The target is a CHP02436-containing protein from Gemmatimonadaceae.

Target sequence: MATGDFRDLIVWQRSQELLREVYRLNRQLPPEERYEMGSQLRRAAGSVSSNIAEGHSSAYRKVFLAQLSSAHASLKEVDNHLISAVTVGHLYPEDVADALALSDEVSRMLRVMRRKLGG

Starting nanobody, numbered sequentially along the chain: QVQLQESGGGLVQAGDSLRLSCAASGRLPSVIYFGWFRQAPGKEREFVAGIFIRPGATHYADFVKGRFTISRDNVKNTVYLQMNSLKPEDTAVYYCAALVTKRRSGRFRSQYYWGQGTQVTVSS

A model of the two together, with the target as the first chain:
Amino acid sequence: MATGDFRDLIVWQRSQELLREVYRLNRQLPPEERYEMGSQLRRAAGSVSSNIAEGHSSAYRKVFLAQLSSAHASLKEVDNHLISAVTVGHLYPEDVADALALSDEVSRMLRVMRRKLGG
Amino acid sequence: QVQLQESGGGLVQAGDSLRLSCAASGRLPSVIYFGWFRQAPGKEREFVAGIFIRPGATHYADFVKGRFTISRDNVKNTVYLQMNSLKPEDTAVYYCAALVTKRRSGRFRSQYYWGQGTQVTVSS
Repeated sequence: MATGDFRDLIVWQRSQELLREVYRLNRQLPPEERYEMGSQLRRAAGSVSSNIAEGHSSAYRKVFLAQLSSAHASLKEVDNHLISAVTVGHLYPEDVADALALSDEVSRMLRVMRRKLGG
Repeated sequence: QVQLQESGGGLVQAGDSLRLSCAASGRLPSVIYFGWFRQAPGKEREFVAGIFIRPGATHYADFVKGRFTISRDNVKNTVYLQMNSLKPEDTAVYYCAALVTKRRSGRFRSQYYWGQGTQVTVSS
């Protein structure tokens, strides 16, 4: 089994910080969007960390690589929702700045991890 | 720190075009977003246009109605505001702003840095 717990992965820890920011921003969305755009945003952010955790628990390098790619895709979905919220006037750029910075950190770590696994 | 210098303002007639430039320098990798804002005498500063550094997505205030375009040159670290079909109502000081994020005490904090502004005056 992989040595260490997925909870020790810095990338997983940063994805949890991103999830916390997403939930904070959800409370700032207009009421009608909290269960529409907000629900999609929360689901995408949760998928980032769950894909990392599931992939880390795999016995197979290629499965881990695939899960990290899925995590990256979910991360881009998060970026899209954050930018869309600004575009349509639901949030200001300063509201989403921290989440976008966290997303960029996670993206860089995912890229490094995938490279180390031969991806 | 990020430093911003606007240029390209001036006096023009209604219907004319003008291009504003914002030269950015300093610790640019921390910048997430650039915006143009304006302030007419006796009024509050208002948003005009903005651009996210990644992936280059743009957005505009409703009053722009397709007349203005924000763009960025990564090589020159310069942000532009192309203003077409100018109206007297567009008369204002135009400010460039950069939204910077830094990690402090384990958390990101974001803050705007502002240029000095450039005057745009549109006469009938």

All structures and binding effects described here come from structure prediction and are presumably reasonable estimates, but none has been measured.

## Round 1: F52W and S110W

The binder's CDR2 residue Phe52 rests against target Ile83, Val86, Pro93, Val96 and Leu100, while Ser110 in CDR3 only grazes target Glu94, Ala97 and Asp98. With F52W and S110W, the design is predicted to bind more tightly and becomes the baseline. Trp52 covers the same hydrophobic patch, Trp110 lies against Glu94, and binder Thr101 gains a hydrogen bond to Asp98. The larger rings probably bury more surface, although their contributions cannot be separated.

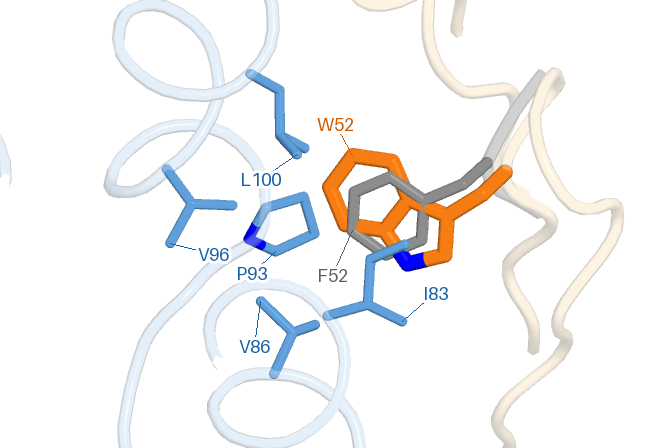
F52W, with the old side chain in gray, the new one in orange, and target Ile83, Val86, Pro93, Val96 and Leu100 in blue. These views use one predicted model apiece and draw its polar contacts as dashes; only those that persist from model to model count as bonds in the text.

## Round 2: R103E and F108L

In CDR3, Arg103 forms salt bridges with target Glu17 and Glu105 despite touching the like-charged Arg14, and Phe108 contacts target Asp98, Ala101, Leu102 and Glu105. Combining R103E with F108L ranks far lower. The pose shifts, binder Glu103 finds no stable partner, and Leu108 keeps only Asp98 and Leu102. Charge reversal beside two glutamates and the loss of a broad ring are both plausible causes.

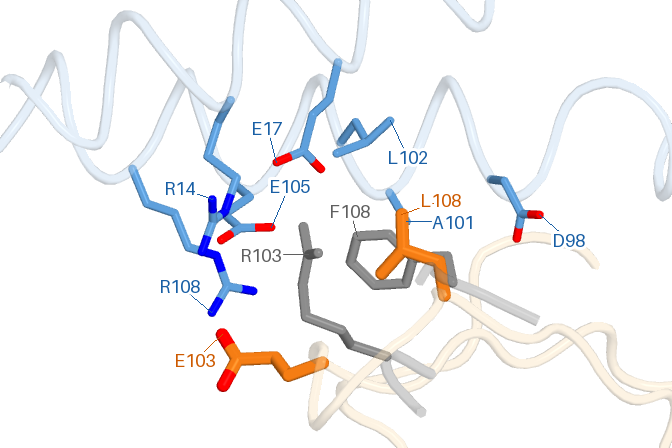
F108L and R103E with target Arg14, Glu17, Asp98, Ala101, Leu102, Glu105 and Arg108.

## Round 3: R109N and Y112K

This round applies R109N and Y112K in CDR3, where Arg109 brushes target Asp98 and Tyr112 lies against Glu94 and hydrogen-bonds to it. The variant is expected to be a much weaker binder. It cannot be placed reliably on the target, so contacts offer no explanation. Lysine could in principle pair with Glu94, but it lacks tyrosine's flat packing surface.

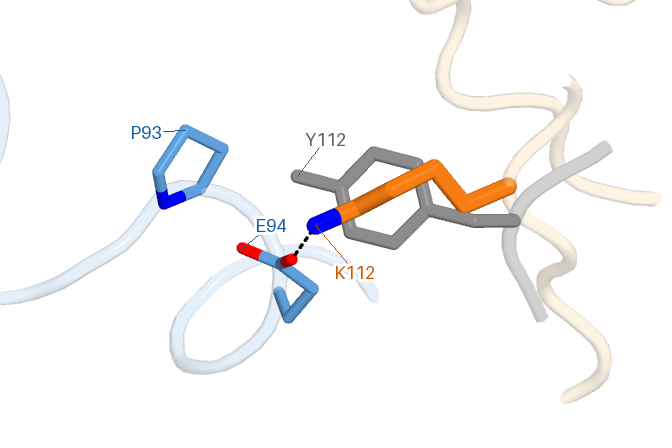
Y112K with target Pro93 and Glu94.

## Round 4: T101S

T101S removes a methyl group from a CDR3 residue that touches target Ala97 and hydrogen-bonds to Asp98. The design ranks higher and becomes the baseline. Ser101 preserves both interactions, and binder Trp110 now also contacts Asp98. The smaller side chain may let the loop settle closer to the helix.

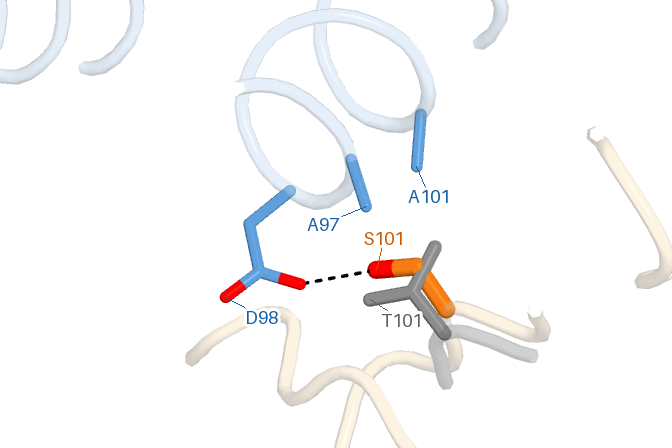
T101S with target Ala97, Asp98 and Ala101.

## Round 5: A57I and L99M

Ala57 in CDR2 makes marginal contact with target Ile83, and Leu99 in CDR3 sits against target Pro93, Glu94 and Ala97. With A57I and L99M, binding is predicted to be much weaker. Ile57 engages Ile83 and Met99 keeps leucine's partners, but binder Pro55 loses Ile83 and Ser101 no longer rests on Ala97. The new side chains may be displacing their neighbors.

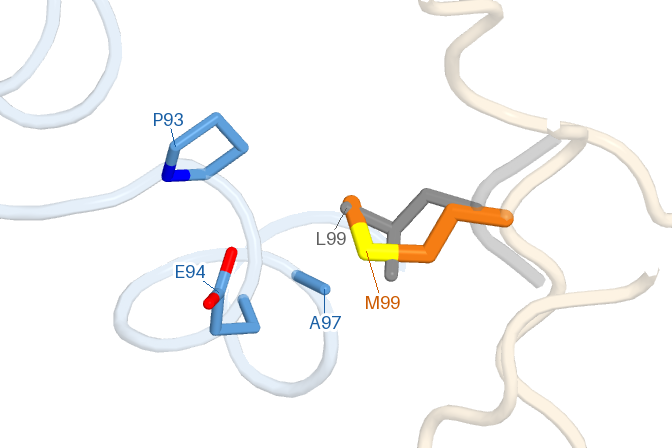
L99M with target Pro93, Glu94 and Ala97.

## Round 6: Y33V and R109I

Y33V shortens a CDR1 residue that contacts target Pro93, and R109I replaces the CDR3 arginine at the edge of target Asp98. The pair ranks far below the baseline. No dependable binding arrangement emerges, leaving the cause open. Valine may be too short to reach Pro93, or the β-branched isoleucine may disturb CDR3.

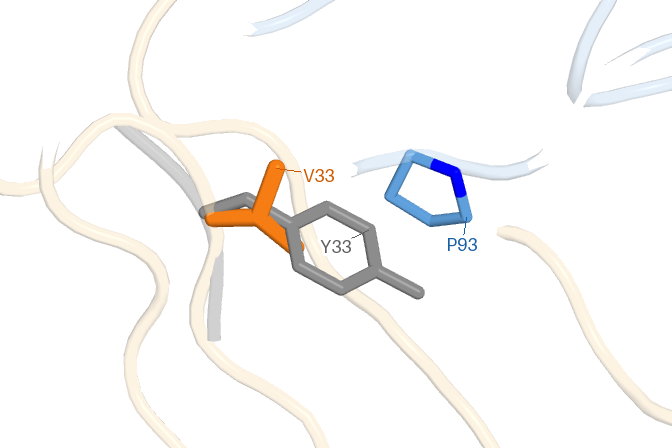
Y33V beside target Pro93, with the variant superimposed on the baseline pose.

## Round 7: P55F and F108Y

Pro55 in CDR2 touches only target Ile83, while Phe108 in CDR3 spans target Asp98, Ala101, Leu102 and Glu105. P55F with F108Y is expected to give a stronger binder, and both are carried into the baseline. Phe55 reaches Asp79 and Leu100 as well as Ile83, and Tyr108 hydrogen-bonds to Glu105. Binder Arg54 gains a salt bridge with Asp79, while Arg103 loses its bridge with Glu105. Wider hydrophobic coverage and the new polar contacts could each contribute.

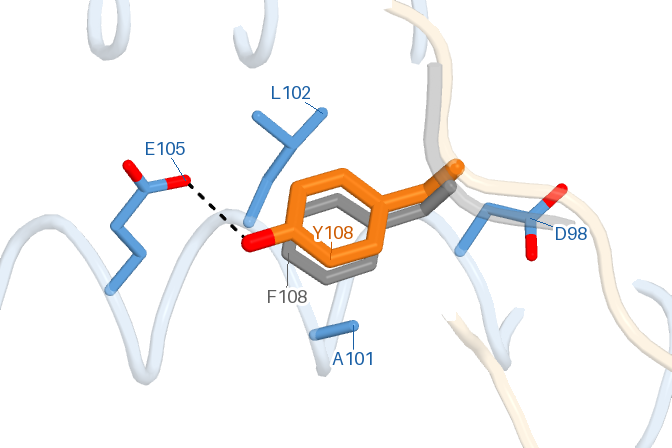
F108Y with target Asp98, Ala101, Leu102 and Glu105.

## Round 8: L99H and Y108F

L99H places a polar ring where the binder's leucine meets target Pro93, Glu94 and Ala97, and Y108F removes the hydroxyl that bonds to target Glu105. Predicted binding is much weaker, and the model settles on no trustworthy pose. Because Phe108 is accommodated in earlier baselines, His99 is the likelier cause, perhaps fitting poorly against proline and alanine.

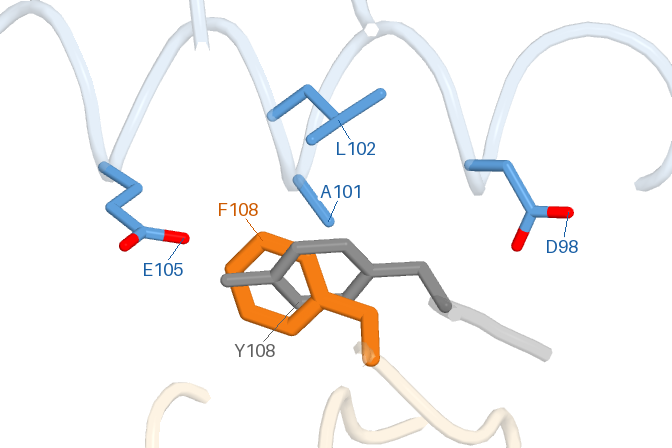
Y108F with target Asp98, Ala101, Leu102 and Glu105.

## Round 9: Y108H and W110Y

Y108H and W110Y shrink two CDR3 rings. Tyr108 covers target Asp98, Ala101 and Leu102 and bonds to Glu105, while Trp110 now covers Glu94, Ala97 and Asp98, with a backbone hydrogen bond to the last. The variant ranks much lower. His108 only skims Asp98, and Tyr110 leaves Glu94, although it bonds to the Ala97 backbone. Binder Leu99 also loses Ala97, suggesting that the smaller rings seat the loop less well.

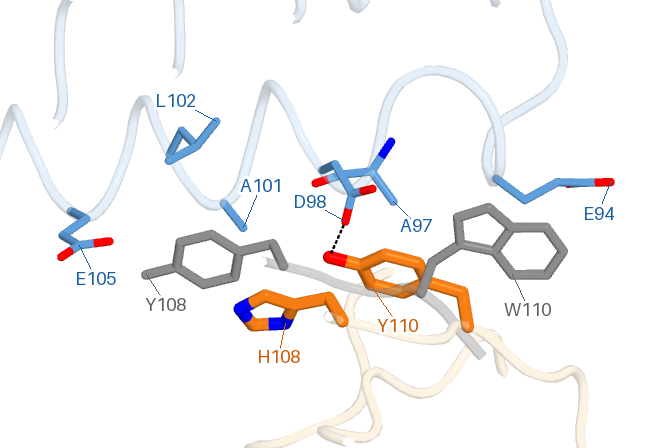
W110Y and Y108H with target Glu94, Ala97, Asp98, Ala101, Leu102 and Glu105.

## Round 10: F55W and S101L

The binder's Phe55 contacts target Asp79, Ile83 and Leu100, and its Ser101 touches Ala97 and bonds to Asp98. Enlarging both through F55W and S101L is predicted to weaken binding. Trp55 gains no partners, and Leu101 cannot form the hydrogen bond. Binder Leu99 and Trp110 lose Ala97, and the Arg54 bridge to Asp79 breaks, consistent with extra bulk pushing the loops outward.

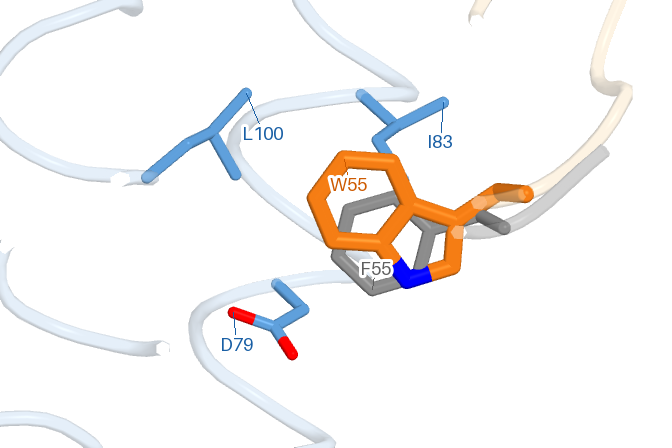
F55W with target Asp79, Ile83 and Leu100.

## Round 11: S101Y and G106Y

S101Y and G106Y add two rings to CDR3, where Ser101 meets target Ala97 and Asp98 and Gly106 lies at the fringe of target Glu17. The design ranks lower. Tyr101 keeps the Asp98 hydrogen bond and reaches target Ala101, but Tyr106 makes no lasting contact. Binder Arg103 loses Arg14 and Glu17, and Leu99 loses Ala97. Crowding at position 101 or the loss of glycine's flexibility may reshape the loop.

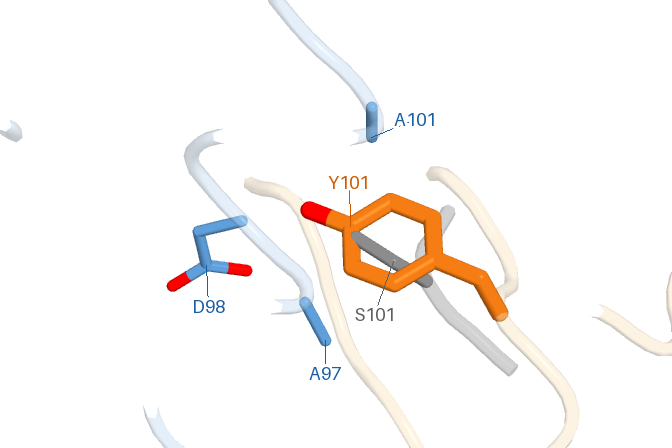
S101Y with target Ala97, Asp98 and Ala101.

## Round 12: Y33L and Y108F

Y33L replaces the CDR1 ring beside target Pro93, and Y108F again removes the binder hydroxyl that bonds to target Glu105. The variant ranks about level with the baseline and is not adopted. Leu33 still contacts Pro93, Phe108 covers the same site, and binder Arg103 regains its salt bridge with Glu105. That bridge may offset the missing hydrogen bond. The result also strengthens the case against His99 in round 8.

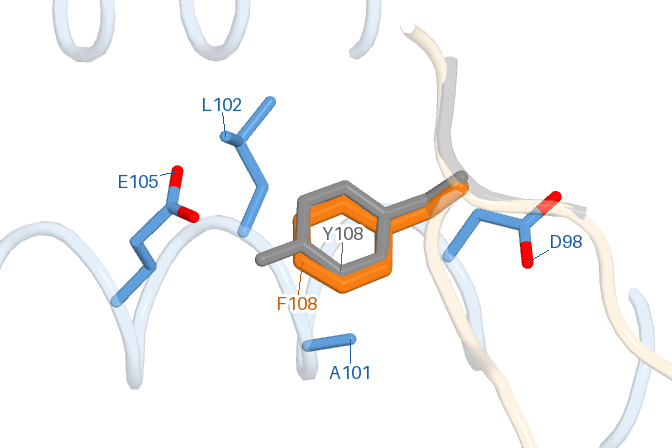
Y108F with target Asp98, Ala101, Leu102 and Glu105.

## Round 13: Y108W and Y112F

Two CDR3 tyrosines, hydrogen-bonded to target Glu105 and Glu94 respectively, undergo Y108W and Y112F. A far weaker binder is expected. The complex is too uncertain for its contacts to be read. Tryptophan may be too large for the site around target Ala101 and Leu102, or the binder's Tyr112 hydroxyl may be an important anchor.

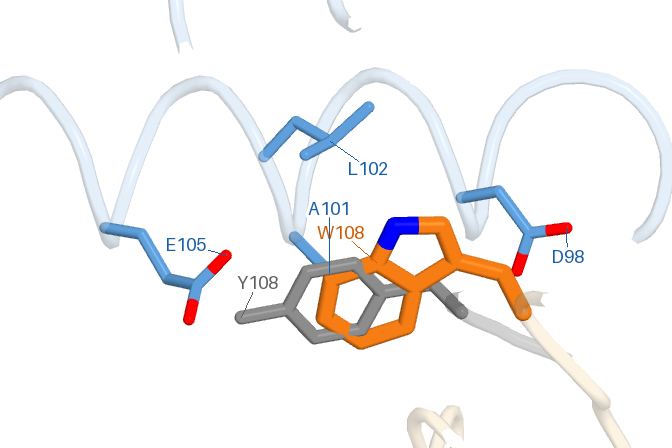
Y108W with target Asp98, Ala101, Leu102 and Glu105.

## Round 14: R109A

R109A alone truncates the CDR3 arginine that brushes target Asp98. Predicted binding is essentially unchanged, and the baseline keeps arginine. Ala109 makes the same marginal contact, so the charge appears dispensable. This shifts suspicion in rounds 3 and 6 toward Y112K and Y33V, although asparagine or isoleucine at position 109 could still be disruptive.

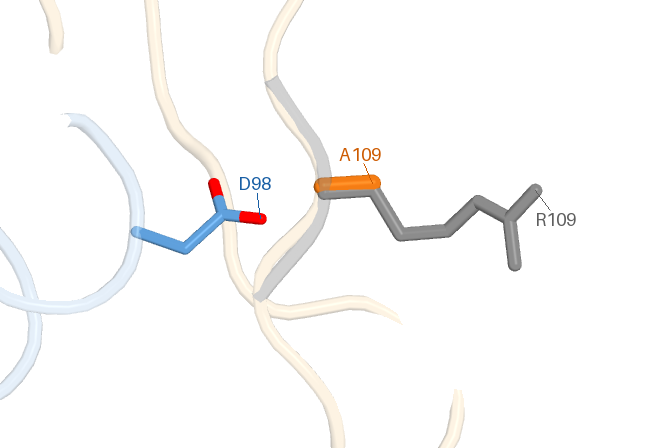
R109A with target Asp98.

## Round 15: R109F and W110Y

R109F and W110Y alter adjacent CDR3 residues, the first peripheral to target Asp98 and the second spread across Glu94, Ala97 and Asp98. The design falls far lower in rank, with no reliable placement to explain why. W110Y also appears in round 9, which suggests that tryptophan matters here, but neither round isolates it.

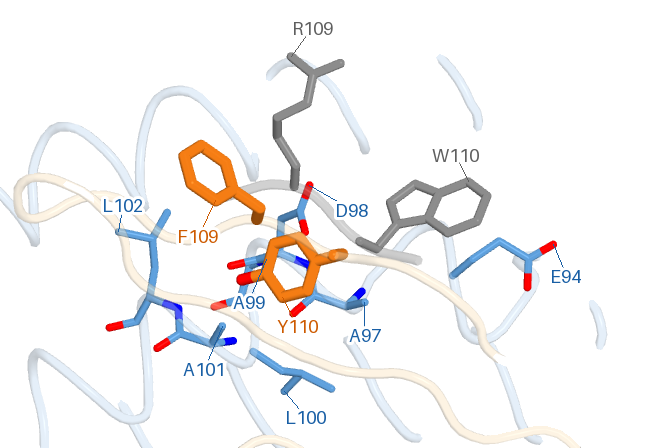
W110Y and R109F with target Glu94 and Ala97 through Leu102, with the variant superimposed on the baseline pose.

## Round 16: F55T and Y112F

F55T removes the CDR2 ring over target Asp79, Ile83 and Leu100, and Y112F removes the CDR3 hydroxyl bonded to target Glu94. The variant is predicted to bind much more weakly. It adopts a different pose, with Thr55 disengaged and Phe112 moved onto target Pro93, Ala97 and Leu100. The Glu94 hydrogen bond may help fix the binder's orientation, though the lost ring could also contribute.

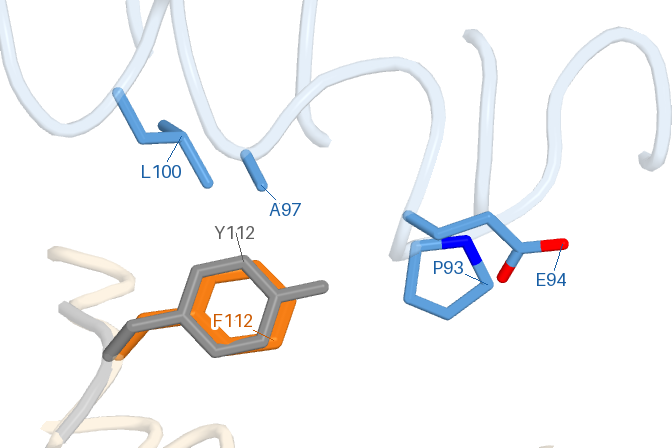
Y112F with target Pro93, Glu94, Ala97 and Leu100, with the baseline binder superimposed on the variant's pose.

## Round 17: F55Q and S105G

F55Q changes the same CDR2 ring over target Asp79, Ile83 and Leu100, while S105G alters a CDR3 serine with no persistent target contact. The ranking is about the same, and the baseline stands. Gln55 retains only Ile83, and Gly105 stays clear of the target. A ring at position 55 therefore seems optional, which points toward Y112F as the main liability in round 16.

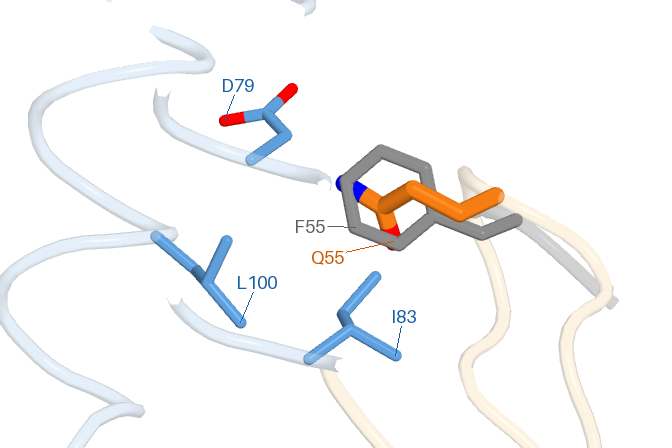
F55Q with target Asp79, Ile83 and Leu100.

## Final design and target preferences

The best design comes from round 7. It carries F52W, P55F, T101S, F108Y and S110W, has a confidently modelled interface, and ranks far above the starting nanobody.

Final sequence: QVQLQESGGGLVQAGDSLRLSCAASGRLPSVIYFGWFRQAPGKEREFVAGIWIRFGATHYADFVKGRFTISRDNVKNTVYLQMNSLKPEDTAVYYCAALVSKRRSGRYRWQYYWGQGTQVTVSS

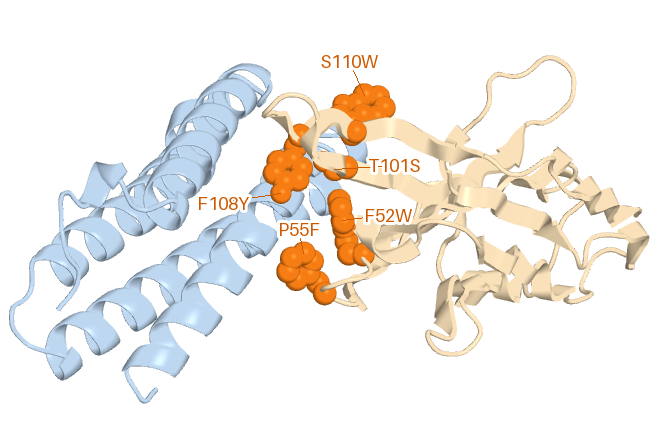
The final complex, with the target in pale blue, the binder in pale orange, and side chains that differ from the start as orange spheres.

The predictions favor hydrophobic coverage of the target's helices, bordered by partners for its acidic residues. On the binder, this means a large aromatic at position 52 over target Val86, Pro93, Val96 and Leu100, and leucine at 99 against Pro93 and Ala97. Tyrosine or phenylalanine suits position 108, over target Ala101 and Leu102, and tryptophan suits 110, along Glu94 to Asp98. The favored polar contacts join binder Ser101 to target Asp98, Tyr112 to Glu94, Arg54 to Asp79 and Asp104, and Arg103 to Glu17. There is some latitude for leucine at binder position 33, glutamine at 55 and alanine at 109.

The predictions disfavor bulk at binder position 101, an acidic residue at 103, leucine, histidine or tryptophan at 108, and replacement of Leu99, Trp110 or Tyr112. These cautions all rest on paired mutations, so the blame attached to any single position remains an inference.